Fitting a nanobody to an archaeal ribosomal protein domain

A surface that mixes exposed backbone, hydrophobic side chains and charges of both signs asks several things of a binder at once. Burying its oily parts is favorable, but each polar group that loses its water needs a new partner. The target here, a ribosomal protein eL8/eL30/eS12/Gadd45 domain-containing protein from a Candidatus Bathyarchaeota archaeon, presents such a surface. Every structure below is computed, and every gain or loss in binding is likewise an estimate, not a measurement.

The target sequence is: MEATMAEKASLSSRLELLAKTGSFVAGFNEVYRLLLRGKLEGVIYVSSLPKPLLNKLSNAIELSKTPAVVYEGSRVVLGKALNLKHPASVIGILSQGESGILEDIKQNVKQG

The starting binder, a nanobody of 124 residues, is: QVQLVESGGSLVQPGGSLRLSCAASGRDFRNYIIGWFRQAPGKEREFVAAIILIVGDTNYADSAKGRFTLSRDNTKNTVYLQMNSLKPDDTAVYYCAAGRTFDGGSGTLYNAYWGQGTQVTVSS

Folding the sequences together gives this model.
């Protein structure tokens, strides 16, 4: 399946458009709080997230039934893709704007 | 692309109340996070409160909790900060800001557009 490389390129393009036209929160604590309250449309997190944080995040994602995807790049690359001035490990999407990113995230969640 | 105009700043006695307004112009206003910040003479600008417009969620600095309340009127693209039980320490220029990314732990609003500010003075 060629989806991994094409998926990363597609996700990177959607992240850029998310940053330009959508809105989101950054940081584990803010994302976790909003997840528990069911306020997020989607979550993006890096594969290098420490196990204790990953467990908390996974539980909140499951309880809130929020679409989520693992970003295979580094926290530095994720931060830059979203035009942030610092690395980012966890992103909570409030509005996708014109990015189309939520449809990509929902497909990855189903493939599980 | 977003222009913000604050209003409602005034001179008020301790214990009094004021309502600040942040009127926004520009498309896509609903996708913004609107924050209120304040700067007293000789001090750094500090976070007061923020509202995530699309979901209505609010975040308050410790100094504002219990006394200040955010609300909004989407038909007027306006966010309000109701300030009750005002103290002399609340004297500052109050700024509203609109950004797409917010860190609630630090009270940081990234790549924000800023208004010019409105003066609040709490004095007897």
């Amino acid at each position: 399946m060629e989806a991994t490389m094409a998926e990363k390129a597609s996700l990177s393009s959607r992240l850029e458009l998310l940053a330009k036209t959508g809105s989101f929160v950054a940081g584990f604590n803010e994302v976790y709080r909003l997840l528990l309250r069911g306020k997020l449309e989607g979550v993006i997190y890096v594969s290098s997230l420490p196990k204790p944080l990953l467990n908390k995040l996974s539980n909140a994602i499951e309880l809130s039934k929020t679409p989520a995807v693992v970003y295979e790049g580094s926290r530095v690359v994720l931060g830059k893709a979203l035009n942030l001035k610092h690395p980012a490990s966890v992103i909570g999407i409030l509005s996708q704007g014109e990015s189309g990113i939520l449809e990509d995230i929902k497909q990855n969640v189903k493939q599980g | 692309q977003v222009q913000l105009v604050e209003s409602g700043g005034s001179l008020v006695q301790p214990g009094g109340s004021l309502r600040l307004s942040c009127a926004a112009s520009g498309r896509d206003f609903r996708n913004y996070i609107i924050g209120w910040f304040r700067q007293a003479p000789g001090k750094e600008r500090e976070f007061v409160a923020a509202i995530i417009l699309i979901v209505g969620d609010t975040n308050y600095a410790d100094s504002a909790k219990g006394r200040f309340t955010l609300s909004r009127d989407n038909t007027k693209n306006t966010v309000y900060l109701q300030m009750n039980s005002l103290k002399p320490d609340d004297t500052a220029v109050y700024y509203c800001a609109a950004g797409r990314t917010f860190d609630g732990g630090s009270g940081t609003l990234y790549n924000a557009y800023w208004g010019q500010g409105t003066q609040v003075t709490v004095s007897s």

Numbering runs sequentially along each chain and follows no antibody scheme. All mutations are in the nanobody's binding loops, CDR1 to CDR3, and the target's residues are labelled as such. Each variant is built on the current lead, which at first is the starting design.

The first variant combines D57S and N111M. Asp57 in CDR2 forms salt bridges with target Arg33 and Arg37 and rests on target Leu34, while Asn111 in CDR3 has no steady partner. According to the structural model, the pair decreases binding. Ser57 hydrogen bonds to target Arg33, and Met111 only grazes target Ala19. Losing the charge pairing is a plausible cost, though the two mutations are not separated.

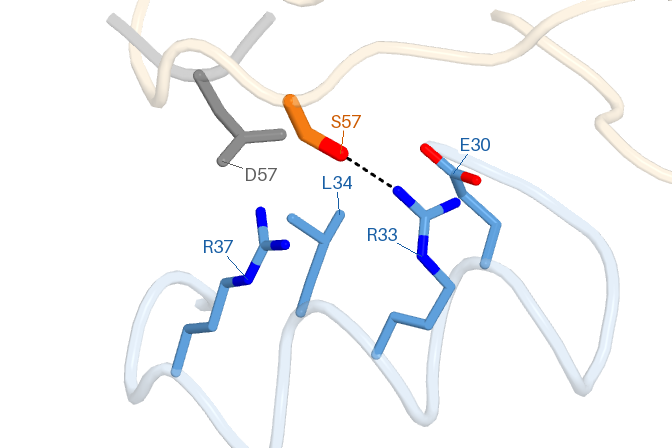
D57S beside target Arg33, Leu34 and Arg37, with the old side chain in gray, the new one in orange and target residues in blue. Only one of the repeated predictions is pictured each time, with dashes for its possible hydrogen bonds; the description keeps to bonds found in a majority of the models.

Next come T101R, F102I and Y110S, all in CDR3. Thr101 lies against target Phe24, Phe102 skims the same strand, and Tyr110 hydrogen bonds to target His86. In simulations, this variant is predicted to bind far less favorably than the current lead. No reliable arrangement of the complex emerges, so contacts cannot explain why.

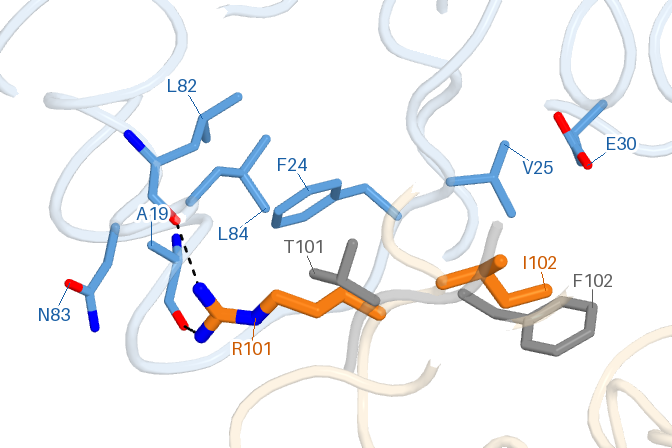
T101R and F102I near target Phe24, Val25, Glu30 and Leu84.

V55I and G104I enlarge two residues: Val55 in CDR2, which touches target Lys39, and Gly104 in CDR3, which brushes target Glu30. Predicted binding moves upward, and this variant becomes the current lead. Ile55 reaches target Leu34 and Leu94 as well as Lys39, whereas Ile104 finds no steady partner. New hydrogen bonds also join Thr101 to the backbone of target Phe24, and Asn111 to target Ala19 and Asn83. Fuller coverage of the two leucines may be what helps.

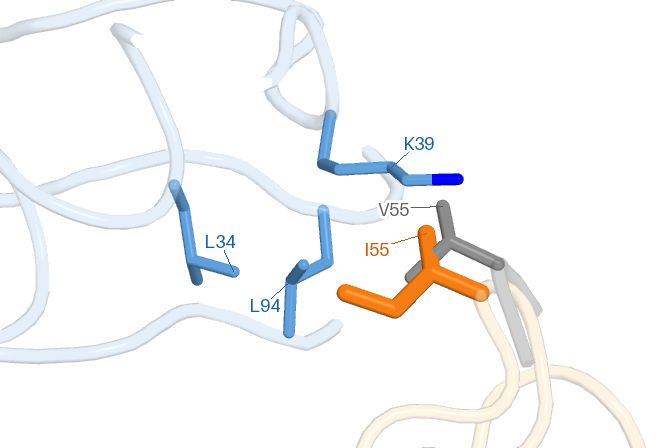
V55I among target Leu34, Lys39 and Leu94.

R100K, T101S and N111Y alter three hydrogen bonding residues in CDR3. The Arg100 side chain bonds to the backbone of target Lys20, Thr21 and Gly22, while Thr101 and Asn111 make the bonds just described. Interaction with the target is expected to be strongly disfavored. Lys100 bonds only to target Lys20, Ser101 keeps just its packing, and Tyr111 makes no lasting contact. The thinner polar network is the likely cause.

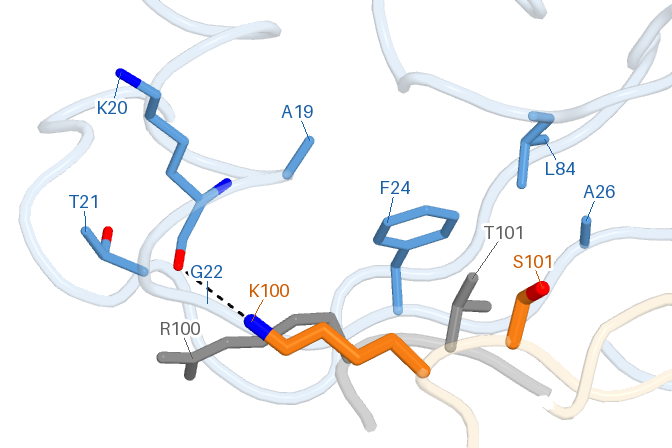
R100K and T101S with target Lys20, Thr21, Gly22 and Phe24.

Another variant carries R100Y, T101P and Y110F. Arg100 and Thr101 hold the target backbone between Lys20 and Phe24, and Tyr110 meets target Leu84, Lys85 and His86. The computed binding call is a large loss, with no dependable pose. All three replacements remove hydrogen bond donors, which may matter.

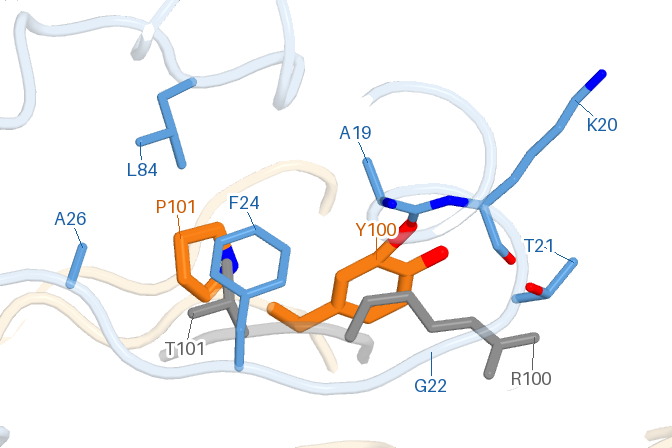
R100Y and T101P near target Lys20, Thr21, Gly22 and Phe24.

N59K changes a single CDR2 residue that lightly touches target Glu30 and Arg33. According to the structural model, it greatly decreases binding. A lysine here would face both an acid and a base, but the complex is too uncertain to support an explanation.

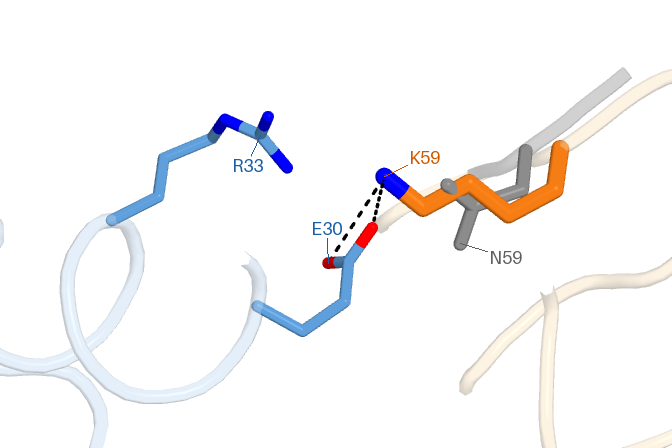
N59K beside target Glu30 and Arg33.

I52V shortens a CDR2 side chain resting on target Leu94, and R100K replaces the arginine that holds target Lys20 through Gly22. The simulated variant is expected to bind much less favorably than the current lead. It has no trustworthy pose from which to divide the blame.

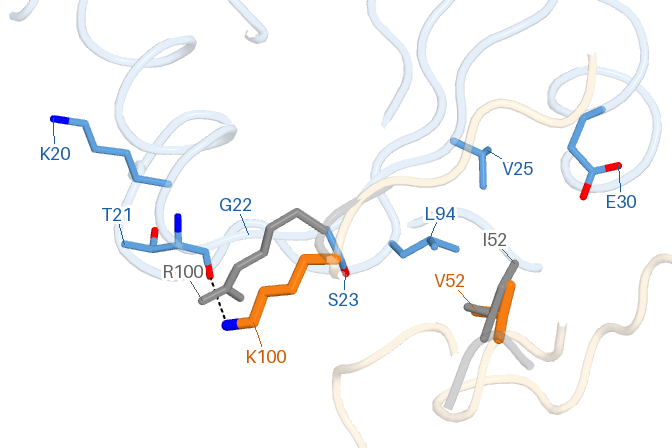
R100K and I52V with target Lys20, Thr21, Gly22 and Leu94.

R100K now appears alone, keeping the positive charge but removing the guanidinium group that bonds to the target backbone. The predicted direction for binding is downward. Lys100 leans on target Ser23 and keeps its main-chain pairing with target Phe24, but the bonds to target Lys20, Thr21 and Gly22 disappear. Charge alone seems insufficient: arginine's broad, flat tip can probably span carbonyl oxygens that lysine's single amine cannot.

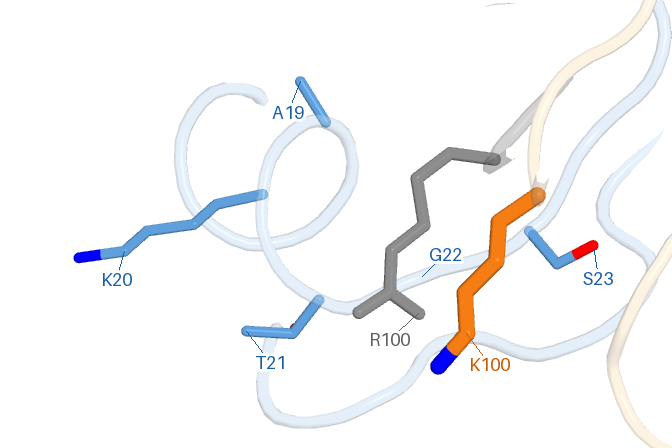
R100K along target Ala19 through Ser23.

I54L and N111S follow. Ile54 in CDR2 just reaches target Leu94 and Ser95, and Asn111 bonds to target Ala19 and Asn83. Interaction is predicted to be strongly disfavored. Leu54 stays marginal, Ser111 loses both bonds, and Ile55 comes off target Leu94. Serine may be too short, although the altered branching at position 54 could also disturb its neighbor.

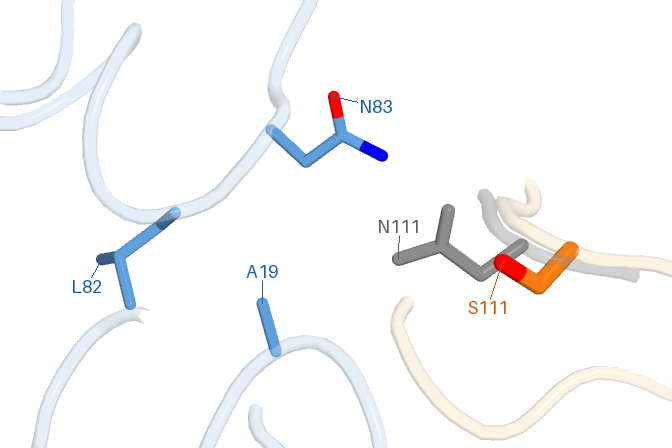
N111S near target Ala19, Leu82 and Asn83.

R100Y and Y110D replace the residues facing two target patches, Lys20 to Gly22 and Leu84 to His86. The modelled call is a large loss of binding, and the nanobody cannot be placed with confidence. Disturbing both patches may leave CDR3 with little to hold.

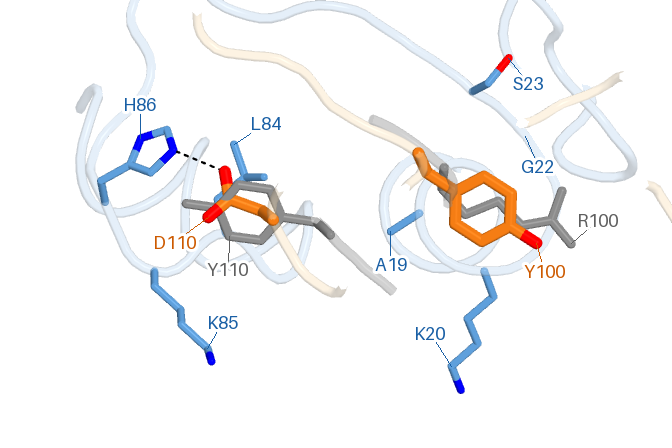
R100Y and Y110D with target Lys20, Gly22, Leu84 and His86.

R100K and Y110E revisit those contacts, joined by D103Y at a CDR3 aspartate that hydrogen bonds to target His86. According to the model, the trio sharply decreases binding. Glutamate might in principle pair with target Lys85, but there is no reliable structure to show it doing so.

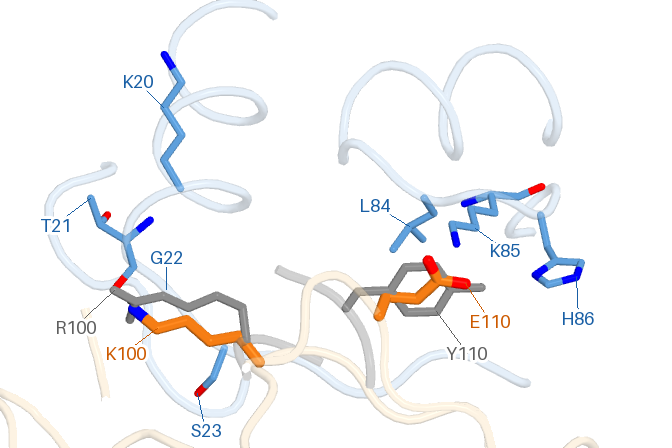
R100K and Y110E near target Lys20, Thr21, Lys85 and His86.

I52F, I55V and F102Y alter hydrophobic residues. Both isoleucines touch target Leu94, and Phe102 grazes target Phe24. In simulations, the variant is predicted to bind far less favorably than the current lead, without a convincing pose. The starting design accommodates Val55, so suspicion falls on the aromatic replacements or on the combination.

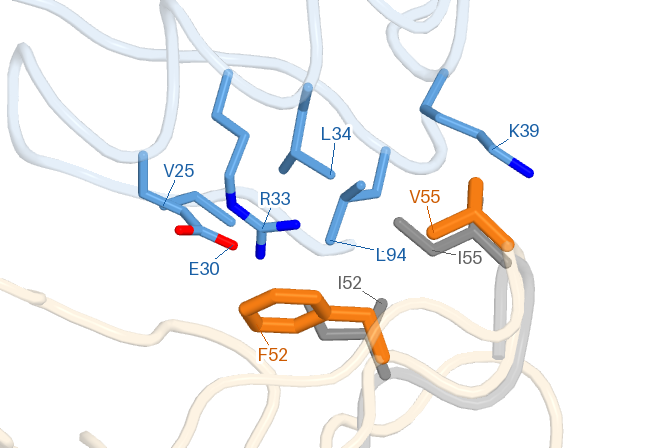
I52F and I55V among target Val25, Leu34, Lys39 and Leu94.

T101M replaces the small threonine that both touches target Phe24 and bonds to its backbone. Predicted binding heads steeply downward. Met101 contacts target Phe24 and Leu84, but the threonine's hydrogen bond is gone, as are those from Asn111 to target Ala19 and Asn83. The longer side chain probably crowds this part of the interface, so that added packing displaces other contacts.

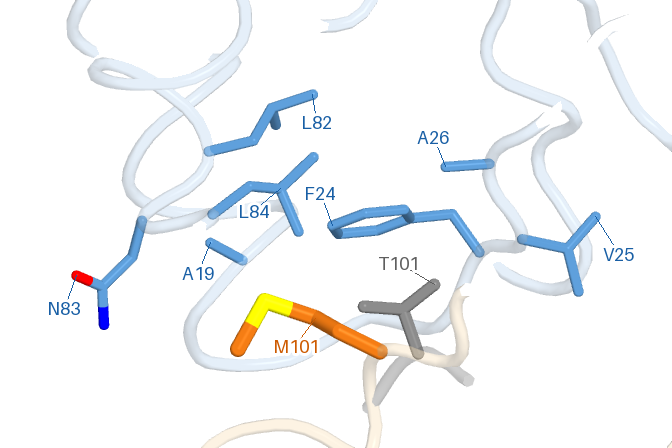
T101M with target Ala19, Phe24, Asn83 and Leu84.

Y110F removes only the hydroxyl of Tyr110, which lies on target Leu84 and Lys85 and bonds to target His86. Interaction is expected to be heavily disfavored. Phe110 sits against target Leu84 and His86 but makes no hydrogen bond. This suggests that the polar tip supplies something the ring cannot.

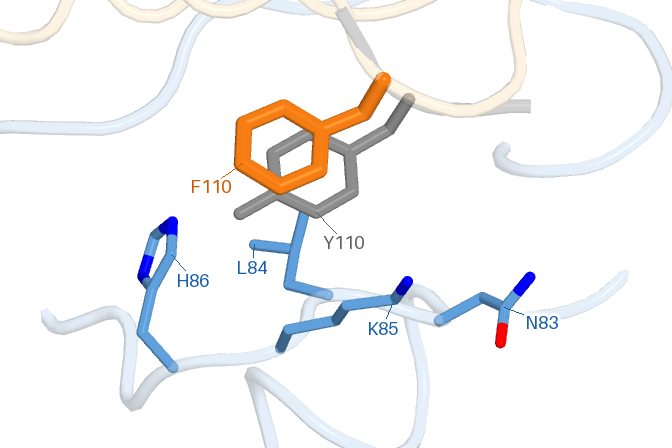
Y110F beside target Leu84, Lys85 and His86.

In CDR1, N31T changes an asparagine that has a backbone hydrogen bond with target Ser23 and another bond to target Ser95. The computed binding call is a loss. Thr31 keeps the first bond but merely touches target Ser95, perhaps because its hydroxyl lacks the amide's reach.

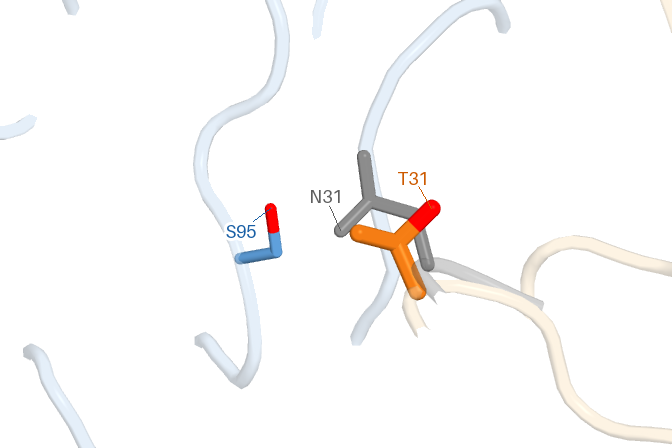
N31T next to target Ser95.

I33L in CDR1 arrives with R100L and F102V. The nanobody's Ile33 and Phe102 both brush target Phe24, while Arg100 makes its backbone bonds. The structural model has this set greatly decreasing binding and leaves the pose unresolved. Leucine's side chain cannot donate hydrogen bonds, which fits the result without isolating its cause.

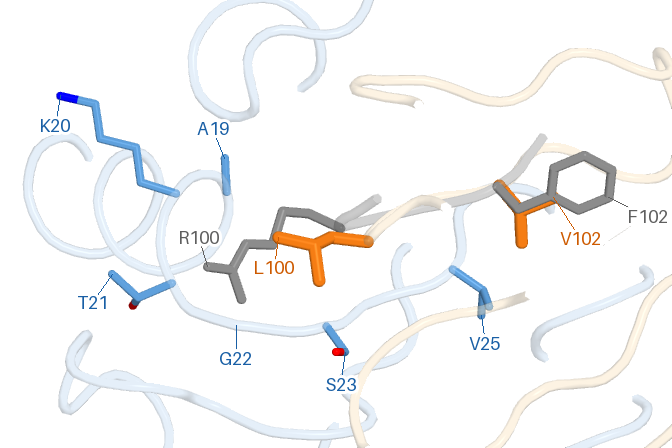
R100L and F102V near target Lys20, Thr21, Gly22 and Val25.

G56D, N59K and T101A span CDR2 and CDR3. Gly56 has no steady contact, Asn59 skims target Glu30 and Arg33, and Thr101 bonds to target Phe24. In simulations, this variant is predicted to bind more favorably than the current lead, which it replaces. Asp56 has no partner, while Lys59 forms a salt bridge with target Glu30 despite the nearby positive charge of target Arg33. Ala101 still touches target Phe24, and Phe102 now pairs backbone to backbone with target Phe24 and Ala26.

A smaller residue at 101 may let the loop settle along the target strand, consistent with the methionine result; serine appeared only alongside other disruptive changes. Since N59K alone fares badly, its effect evidently depends on its companions, and no single mutation can take the credit.

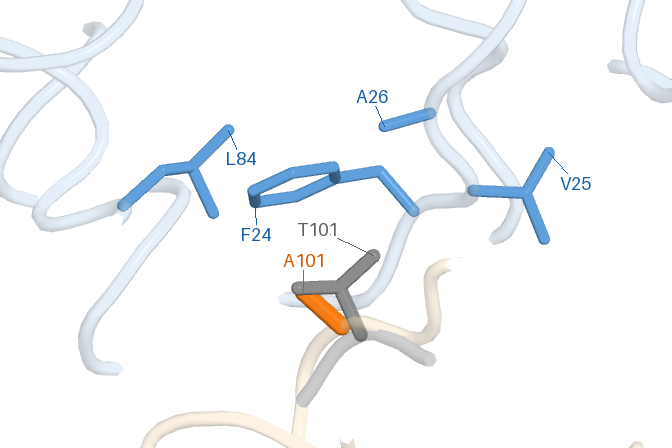
T101A with target Phe24, Val25, Ala26 and Leu84.

I104G restores the original glycine where isoleucine now lightly touches target Glu30. The predicted direction for binding is upward, making this the current lead. Gly104 only grazes target Ala26 and Glu30, and Lys59 is no longer close to target Arg33. Tyr110 gives up target Lys85, and Asn111 its bond to target Ala19. A more flexible loop and less charge repulsion may outweigh those losses. The result also hints that V55I drove the earlier paired gain.

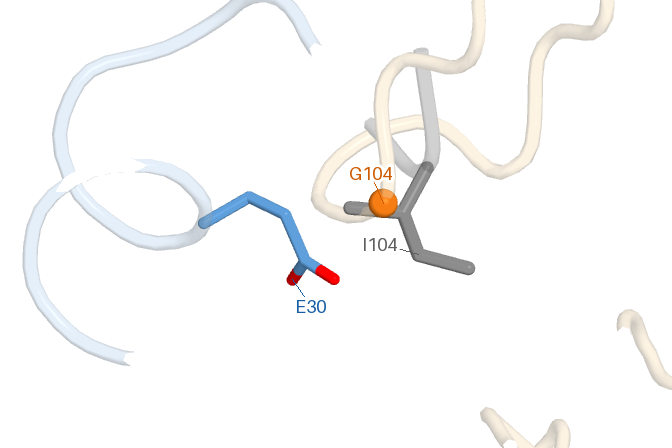
I104G beside target Glu30.

I52R and I55Q put polar groups in place of the isoleucines covering target Leu94 and, for Ile55, target Leu34 and Lys39. Interaction is predicted to be strongly disfavored. Arg52 gains a salt bridge with target Glu30 but approaches target Arg33, and Gln55 gains a backbone hydrogen bond with target Lys39 but leaves target Leu34. Both still touch target Leu94. The new bonds probably cannot repay the repulsion and the cost of burying polar groups on an oily patch.

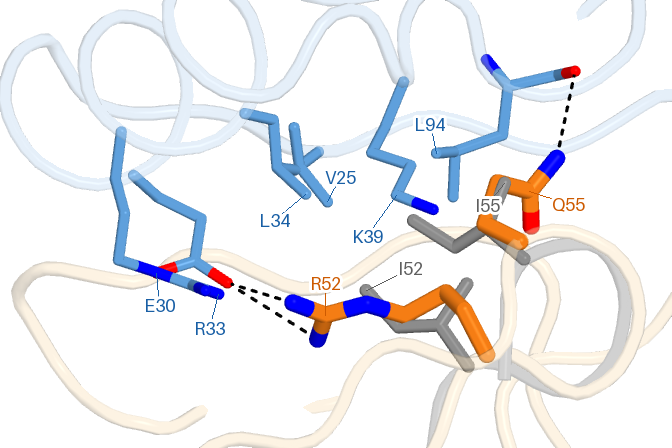
I52R and I55Q among target Glu30, Arg33, Leu34, Lys39 and Leu94.

The best design overall is the lead produced by I104G, which differs from the start by V55I, G56D, N59K and T101A. It is predicted to bind far better than the starting nanobody, with a confidently modelled interface.

Its sequence is: QVQLVESGGSLVQPGGSLRLSCAASGRDFRNYIIGWFRQAPGKEREFVAAIILIIDDTKYADSAKGRFTLSRDNTKNTVYLQMNSLKPDDTAVYYCAAGRAFDGGSGTLYNAYWGQGTQVTVSS

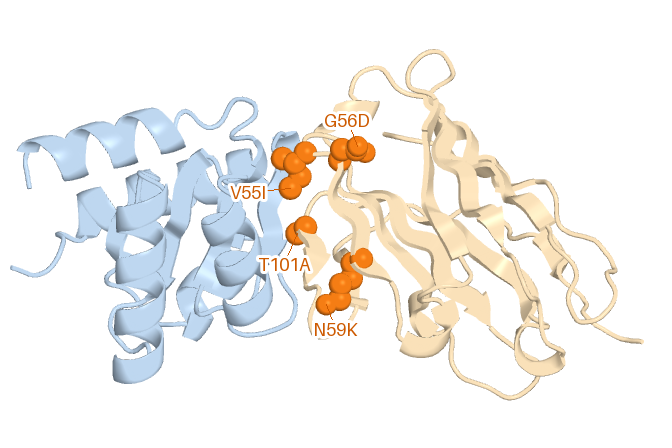
The whole final complex, with the target in pale blue, the nanobody in pale orange and side chains that differ from the start as orange spheres.

The predictions favor a binder whose CDR3 satisfies the target's exposed backbone. That means arginine at 100 for target Lys20 through Gly22, and a small alanine at 101 beside Phe102, whose main chain pairs with target Phe24 and Ala26. They also favor tyrosine at 110 for target His86, glycine at 104 and asparagine at 31. Asparagine at 111, facing target Asn83, has less direct support.

In CDR2, the predictions favor isoleucines at 52 and 55, which join CDR1's Ile33 over target Leu94, and aspartate at 57 opposite target Arg33 and Arg37. Lysine at 59 is favored only in the company of G56D and T101A. They argue against replacing Arg100 even with lysine, removing the Tyr110 hydroxyl, adding bulk at 101, or covering the target's leucines with polar side chains.